Mutating a nanobody against a Corynebacterium dehydrogenase-family protein

The target was a Corynebacterium protein annotated as a D-isomer specific 2-hydroxyacid dehydrogenase, NAD binding domain protein.

Target sequence: MGGGRKRHTQVAATCPGEAIPPRSQAETTPPDIQTIGIVGVGKLGSALGQVAAAAGFKILATSRPGPMREAIISTVLPTTTVVDYEELASLADVVIFAVPNTEVANFDLSKVRGTIIDATNPWEATGTNSAESVTTADLAKRSPGAHIAKTLNHVSYEELISDYRTPEEIAEGAPRRAIAVMSTDPAALEAARATVEAFGFEPVPVDVSVGKRFRPDGDLFGACLSADQMRQAVEE

Its site included an alanine-rich helix end and the following loop (Q50 to F57), with P78 and T79 nearby. A second loop (Y164 to T166) led into an acidic helix bearing P167, E168, E169 and E172. The binder was a 116-residue nanobody with binding loops CDR1, CDR2 and CDR3, numbered sequentially rather than by an antibody convention.

Starting binder sequence: QVQLQESGGGLVQAGGSLRLSCAASGNIFWIRTMGWYRQAPGKEREFVAGINILKIRYADSVKGRFTISRDNAKNTVYLQMNSLKPEDTAVYYCAAVLGYSSLWYWGQGTQVTVSS

Modelled complex:
Amino acid sequence: MGGGRKRHTQVAATCPGEAIPPRSQAETTPPDIQTIGIVGVGKLGSALGQVAAAAGFKILATSRPGPMREAIISTVLPTTTVVDYEELASLADVVIFAVPNTEVANFDLSKVRGTIIDATNPWEATGTNSAESVTTADLAKRSPGAHIAKTLNHVSYEELISDYRTPEEIAEGAPRRAIAVMSTDPAALEAARATVEAFGFEPVPVDVSVGKRFRPDGDLFGACLSADQMRQAVEE
Amino acid sequence: QVQLQESGGGLVQAGGSLRLSCAASGNIFWIRTMGWYRQAPGKEREFVAGINILKIRYADSVKGRFTISRDNAKNTVYLQMNSLKPEDTAVYYCAAVLGYSSLWYWGQGTQVTVSS
Repeated sequence: MGGGRKRHTQVAATCPGEAIPPRSQAETTPPDIQTIGIVGVGKLGSALGQVAAAAGFKILATSRPGPMREAIISTVLPTTTVVDYEELASLADVVIFAVPNTEVANFDLSKVRGTIIDATNPWEATGTNSAESVTTADLAKRSPGAHIAKTLNHVSYEELISDYRTPEEIAEGAPRRAIAVMSTDPAALEAARATVEAFGFEPVPVDVSVGKRFRPDGDLFGACLSADQMRQAVEE
Repeated sequence: QVQLQESGGGLVQAGGSLRLSCAASGNIFWIRTMGWYRQAPGKEREFVAGINILKIRYADSVKGRFTISRDNAKNTVYLQMNSLKPEDTAVYYCAAVLGYSSLWYWGQGTQVTVSS
């Protein structure tokens, strides 16, 4: 219900957005993020893994153990290494949780060396009593010292594939869809911003206080906005 | 740092073919996209072709005539240019974009000249 005020101009296949000026060429140090771990290889996890592979990251993935686990992951993410959670958590620079929200508590977040991205949604608790019980704040309390950000939860797995933009598209002025990034931890915020940008979207840091607006019952959930539209929307 | 080395340019008659190569070296393990741009005298650098694991893209002016491919083991991208026209005359630049930083690296360029 409700979203941005641009729905009369929006087409079904892509989000309208502002043209991005040509980027400058730079010679810099290597990026800090090289390996992304995906916990949960359902539809969202698979889409995130595909976009991450296209962004040039080394991908580690894990899911429930089983005799077909490696074969299934290899079919949907052929450039990905399948490992157990503890190995993934120790090796990855960014760990994206794409499991059902109620399952995140089953993972020991203290094992994660790098930044945690919470991409989960509390679908079962929407509009009743448990929507807040597994928030980013709840996860941070459970694992003091963990670097946690909330992002990538408010765009469907189909739209992650259809709406990402390649570097050449961006250089030619193609608009990028905005994705909100939330964290009270500056290091986690920067890692999440960099990840979203590498995925071909425009990261928009927003205050954690507006997080409910980007959950399934929120007015910005699934909204297809430019970065300027998103910044304006969160202030309203 | 990433270094890009182009090769395969030269002089060719209209209707002919050339194959450009671009090898990446240095700190290369997070190259997300490689591609080709070109710049004719007096014109701005324009996109020709780009490749990553999910997409291959071509400029409209080269579709059907040019084919981009990548050898990930060698971190090398190729541009097969067929049915060349005088309008394809330009300096061809290899480009690579590193992971999350959106940093662009460029080669030195290789001249392609198509005579009529």

All structures and binding effects here were computed, and experiments might show something different. Each variant was built on and compared with the reference, the best design up to that point.

1. The predicted consequence of N52V+W104Y was a loss of binding. The mutations replaced a polar CDR2 amide with a branched hydrophobic group and made a CDR3 aromatic smaller. Neither this variant nor the starting binder could be placed reliably on the target, so no contacts explained the loss. The starting binder remained the reference.

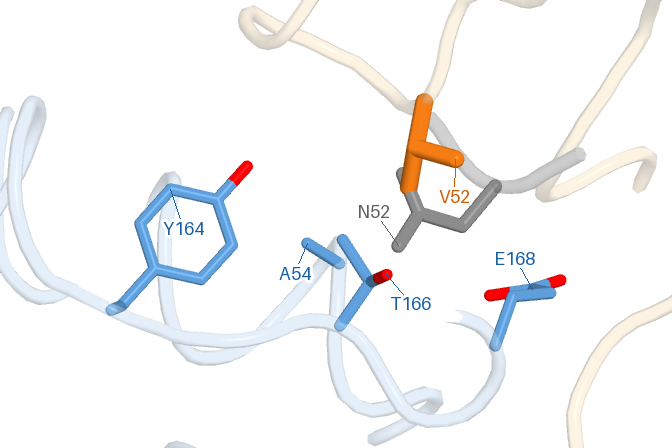
Binder mutation N52V is shown with target A54, Y164, T166 and E168, with the old side chain gray, the new one orange and target residues blue. Dashes in these pictures mark polar contacts in a single prediction; the text counts only contacts that most of the models share.

2. Carrying R32V+T33S, the binder was predicted to bind better than the reference. It now had a defined position on the target, in which CDR1 residue V32 rested against target G56 and S33 hydrogen-bonded to target E168. A compact nonpolar side chain may have suited the helix end better than a long, charged arginine, although the effects of the two mutations could not be separated. Both were kept.

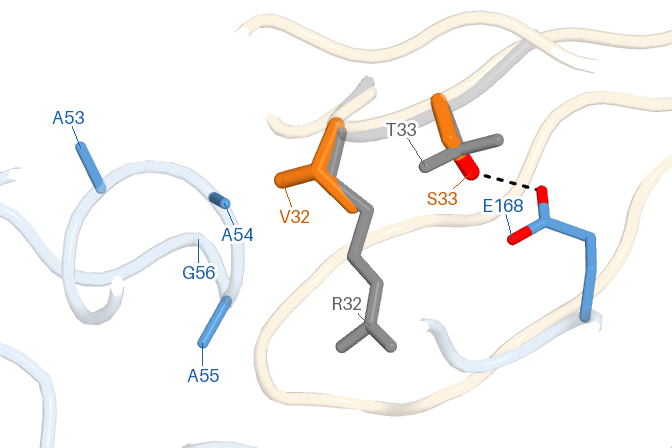
R32V+T33S is shown with target A53 to G56 and E168, with the old binder laid onto the new pose.

3. For this binder, L54V+R57V greatly hindered predicted binding. In the reference, CDR2 residue L54 lay against target Q50, V51, A54 and Y164, while R57 formed salt bridges with target E169 and E172. The variant had no reliable binding position. Valine was probably too short to replace the leucine, unable to replace the arginine's charge, or both. Neither mutation was kept.

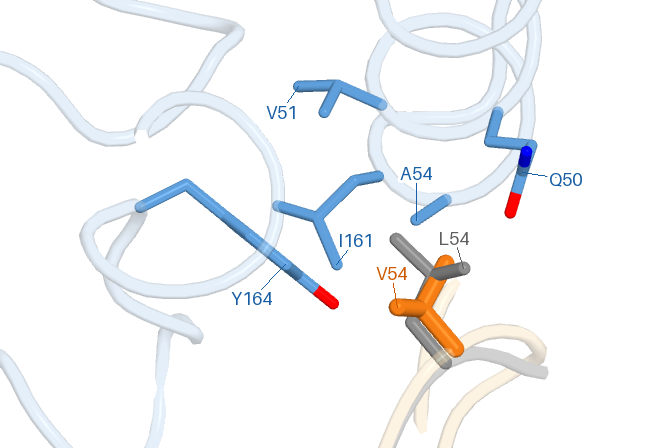
L54V is shown with target Q50, V51, A54, I161 and Y164.

4. Against the target, the K55R+S101D variant was predicted to perform far worse than the reference. CDR2 residue K55 had lain along target Y164 and T166, hydrogen-bonding to the backbone of the former and pairing with target E169. CDR3 residue S101 had made no persistent contact. Arginine's bulkier tip may have fitted poorly, or the aspartate may have been unfavorable near an acidic surface, but the modelled complex was too uncertain to tell. The reference was unchanged.

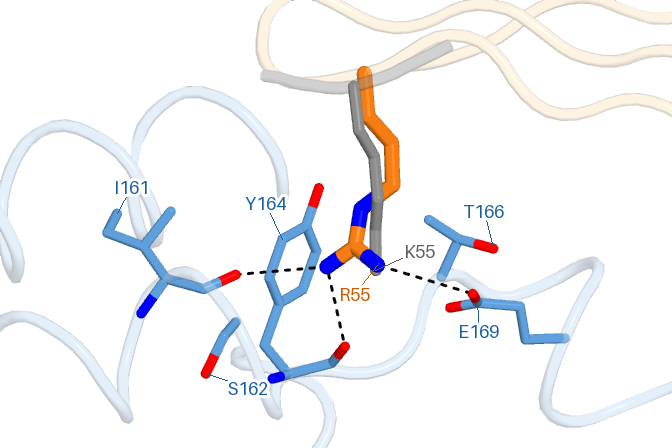
K55R is shown with target I161, S162, Y164, T166 and E169.

5. As a result of V32A+L103V, predicted affinity increased. The binder shifted, and A32 sat against target A55, whereas V32 had met target G56. Binder F29 and W30 gained contact with target K58, and framework residue F47 with target E168. CDR3 position 103 made no lasting contact before or after. The smaller residue at 32 plausibly let CDR1 settle differently, though an indirect effect of L103V remained possible. Both were carried forward.

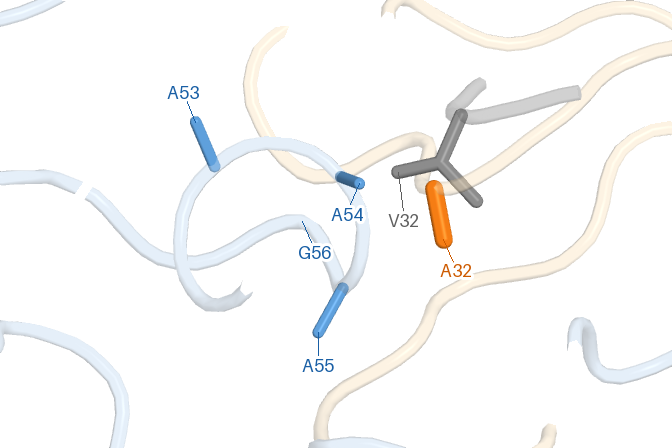
V32A is shown with target A53, A54, A55 and G56.

6. F29N+I31G amounted to an upgrade in predicted binding. In CDR1, F29 had leaned on target K58, whereas N29 hydrogen-bonded to the backbone of target F57 and touched target T79. Position 31 only grazed the target in either form. The binder shifted again, and S33 gained hydrogen bonds to the backbone of target A54 and contact with target P167. Meanwhile, W30 left target Q34 and K58, and A32 left target A55. Glycine's flexibility and asparagine's amide may together have let the loop trade side-chain packing for hydrogen bonds to the target backbone. This variant became the reference.

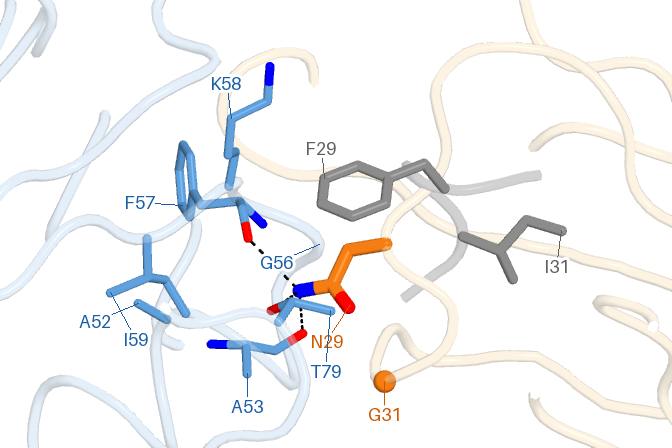
F29N+I31G is shown with target A52, A53, G56 to I59 and T79.

7. G99M+W104I made essentially no difference to predicted binding. In CDR3, M99 retained glycine's backbone hydrogen bond with target A55 and added packing against target A55, P167 and A198. Binder I53 also reached target Q50. However, I104 lost the contact that tryptophan had made with target P167. A gain and a loss may have cancelled, or both may have been minor. The pair was not adopted.

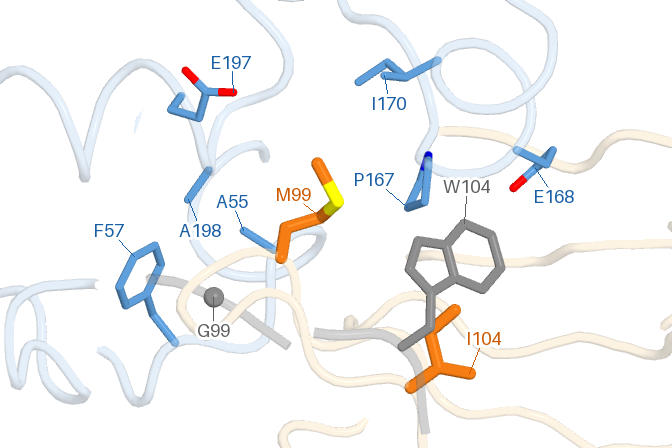
G99M+W104I is shown with target A55, F57, P167, E168 and A198.

8. With A32N+W104Y, the binder was expected to bind far worse than the reference. A32 had only brushed target A53, A54 and G56. N32 hydrogen-bonded to the backbone of target A53 and pressed against target G56, but binder N29 lost its bond to target F57. Y104 barely reached target P167, on which tryptophan had rested. The larger residue at 32 may have displaced CDR1 while tyrosine weakened CDR3 packing, outweighing the new bond. Both mutations were discarded.

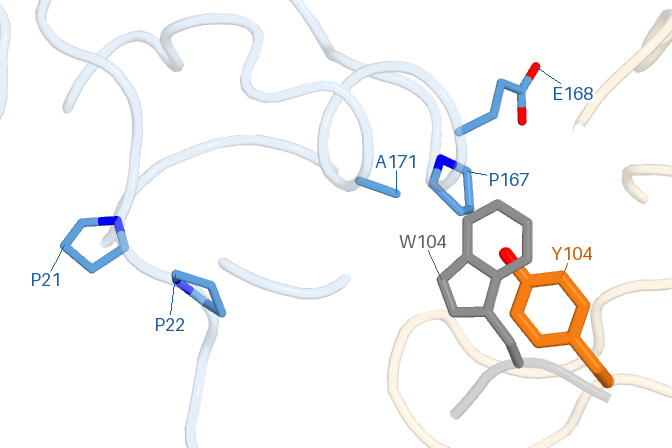
W104Y is shown with target P21, P22, P167, E168 and A171.

9. In this binder, G31F+I53W hindered predicted binding. F31, like the glycine, scarcely met the target. In CDR2, W53 kept isoleucine's contacts with target A53 and A54 but exchanged target P78 for T79. Although S33 gained a hydrogen bond to target E168, it lost its bonds to the backbone of target A54, and N29 lost its bond to target F57. The added bulk probably kept CDR1 from seating closely. The reference stood.

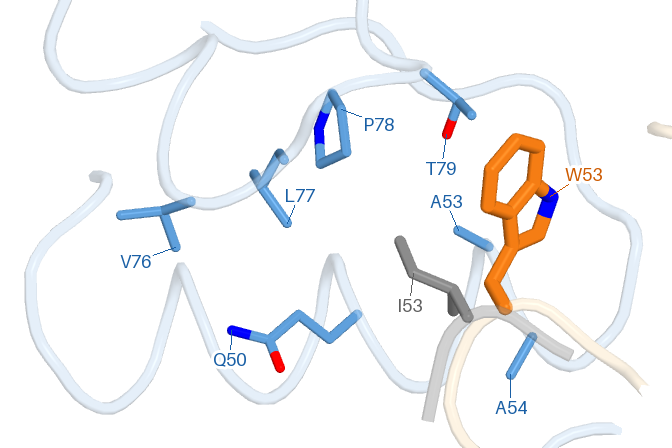
I53W is shown with target Q50, A53, A54 and V76 to T79.

10. The S33P+R57I variant performed far worse than the reference in the predictions. S33 had hydrogen-bonded to target A54 and touched target P167, and R57 had formed salt bridges with target E168, E169 and E172. Proline lacks both a hydroxyl and a backbone NH, and isoleucine has no charge, so either mutation could explain why no dependable complex emerged. Neither was kept.

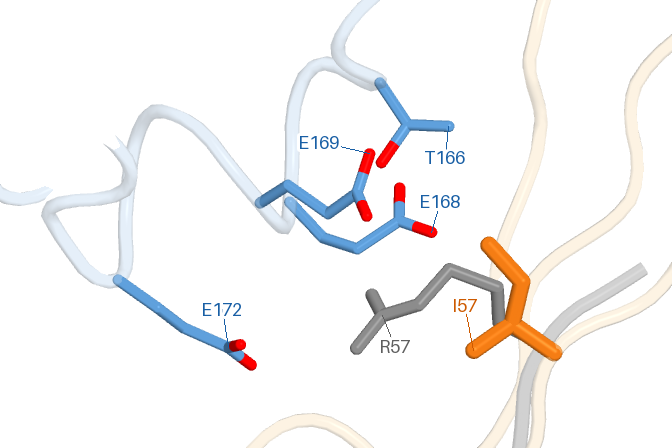
R57I is shown with target T166, E168, E169 and E172, with the variant laid onto the earlier design's pose.

11. As a result of L54I, computed affinity rose. Isoleucine met the same target residues as leucine: Q50, V51, A54, I161 and Y164. Elsewhere, I53 gained contact with target Q50 and T79, and N29 with target A53. Because the mutation came alone, the gain could be assigned to it. Branching nearer the backbone, at unchanged size, probably refined the fit of CDR2 on this largely nonpolar patch. L54I entered the reference.

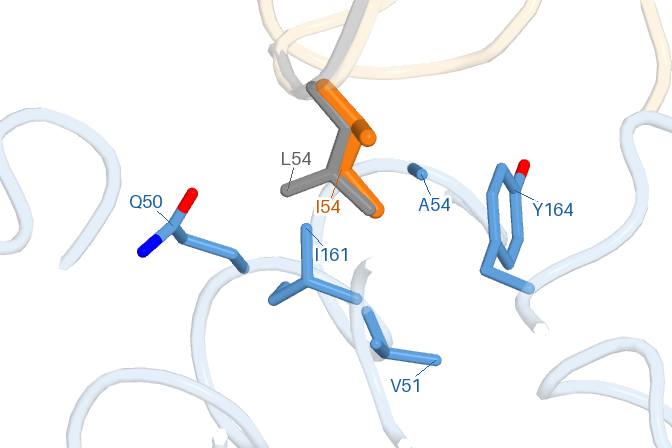
L54I is shown with target Q50, V51, A54, I161 and Y164.

12. G99A was an upgrade to modelled binding. A99 preserved the backbone hydrogen bond with target A55 and added packing against target A55 and A198. Its neighbor Y100 gained a backbone hydrogen bond with target A55 and contact with target G56, while the contacts of N29 with target A53 and of I53 with target T79 lapsed. The methyl group probably filled a small gap and steadied CDR3. Methionine had also added packing here, but W104I may have masked any benefit. G99A was retained.

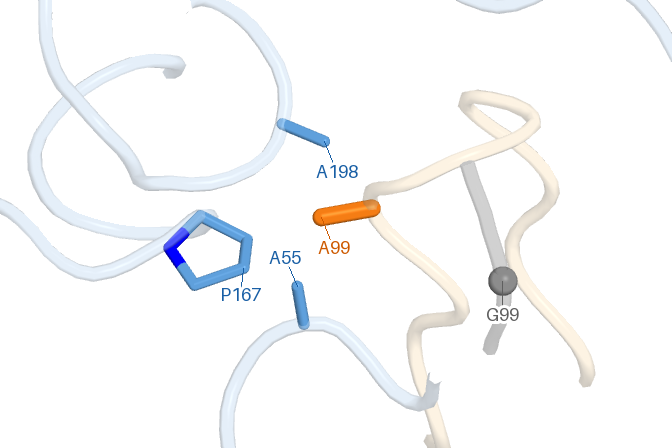
G99A is shown with target A55, P167 and A198, with the old binder laid onto the new pose.

13. The predicted consequence of N52L was a large loss of binding. In CDR2, N52 had rested on target A54 and hydrogen-bonded to target Y164. With leucine, which is similar in size but has no polar side-chain atoms, the binder could no longer be placed reliably. The amide therefore appeared important, consistent with the earlier loss in the variant containing N52V. Asparagine stayed.

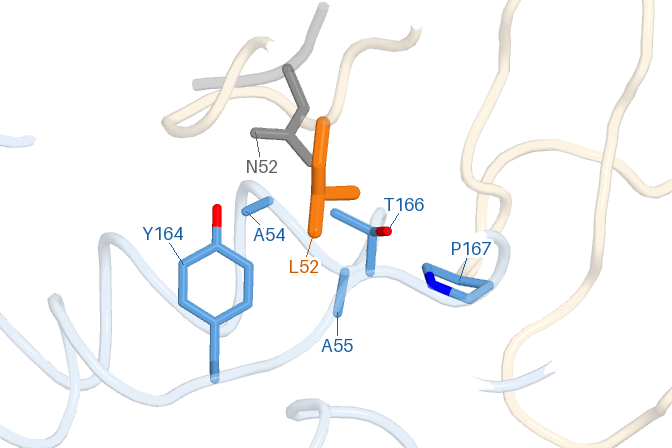
N52L is shown with target A54, A55, Y164, T166 and P167.

14. Carrying W30Y+R57Y, the binder was predicted to bind far worse than the reference. CDR1 residue W30 had covered target P78 and T79, and R57 had paired with target E168, E169 and E172. The variant had no well-defined binding position and was set aside. Every variant lacking R57 had fared similarly, suggesting that its charge mattered, although each carried a second mutation that could also have contributed.

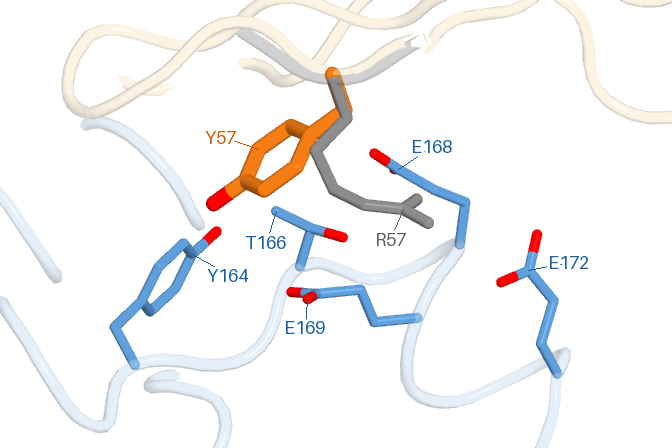
R57Y is shown with target Y164, T166, E168, E169 and E172, with the variant laid onto the earlier design's pose.

The best design was variant 12, which differed from the start by F29N+I31G+R32A+T33S+L54I+G99A+L103V. It was predicted to bind far better than the starting binder, and its interface was modelled with confidence.

Final binder sequence: QVQLQESGGGLVQAGGSLRLSCAASGNINWGASMGWYRQAPGKEREFVAGINIIKIRYADSVKGRFTISRDNAKNTVYLQMNSLKPEDTAVYYCAAVLAYSSVWYWGQGTQVTVSS

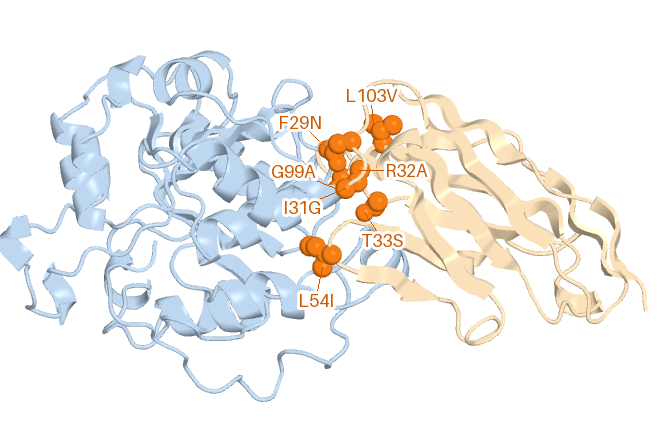
The whole final complex is shown with the target pale blue, the binder pale orange and the side chains that differ from the start as orange spheres.

For this target, the predictions favored a CDR2 that combined hydrophobic fit with polar anchors. This meant isoleucine at 54 against the patch around target V51 and I161, asparagine at 52 bonded to target Y164, and positively charged K55 and R57 facing the acidic helix. At the target's helix end, from A53 to F57, they favored compact binder residues able to hydrogen-bond to its backbone: N29, A32, S33 and A99. Binder aromatics W30, F47, Y100 and W104 supplied the surrounding packing.

The evidence was clearest for binder N52, I54 and A99, each tested by a single mutation; the other preferences were inferred from paired mutations or contacts. The predictions disfavored a hydrophobic residue at 52, as well as variants that removed the charge at 57, altered K55, shortened residue 54, put proline at 33 or added bulk at 31, 32 or 53.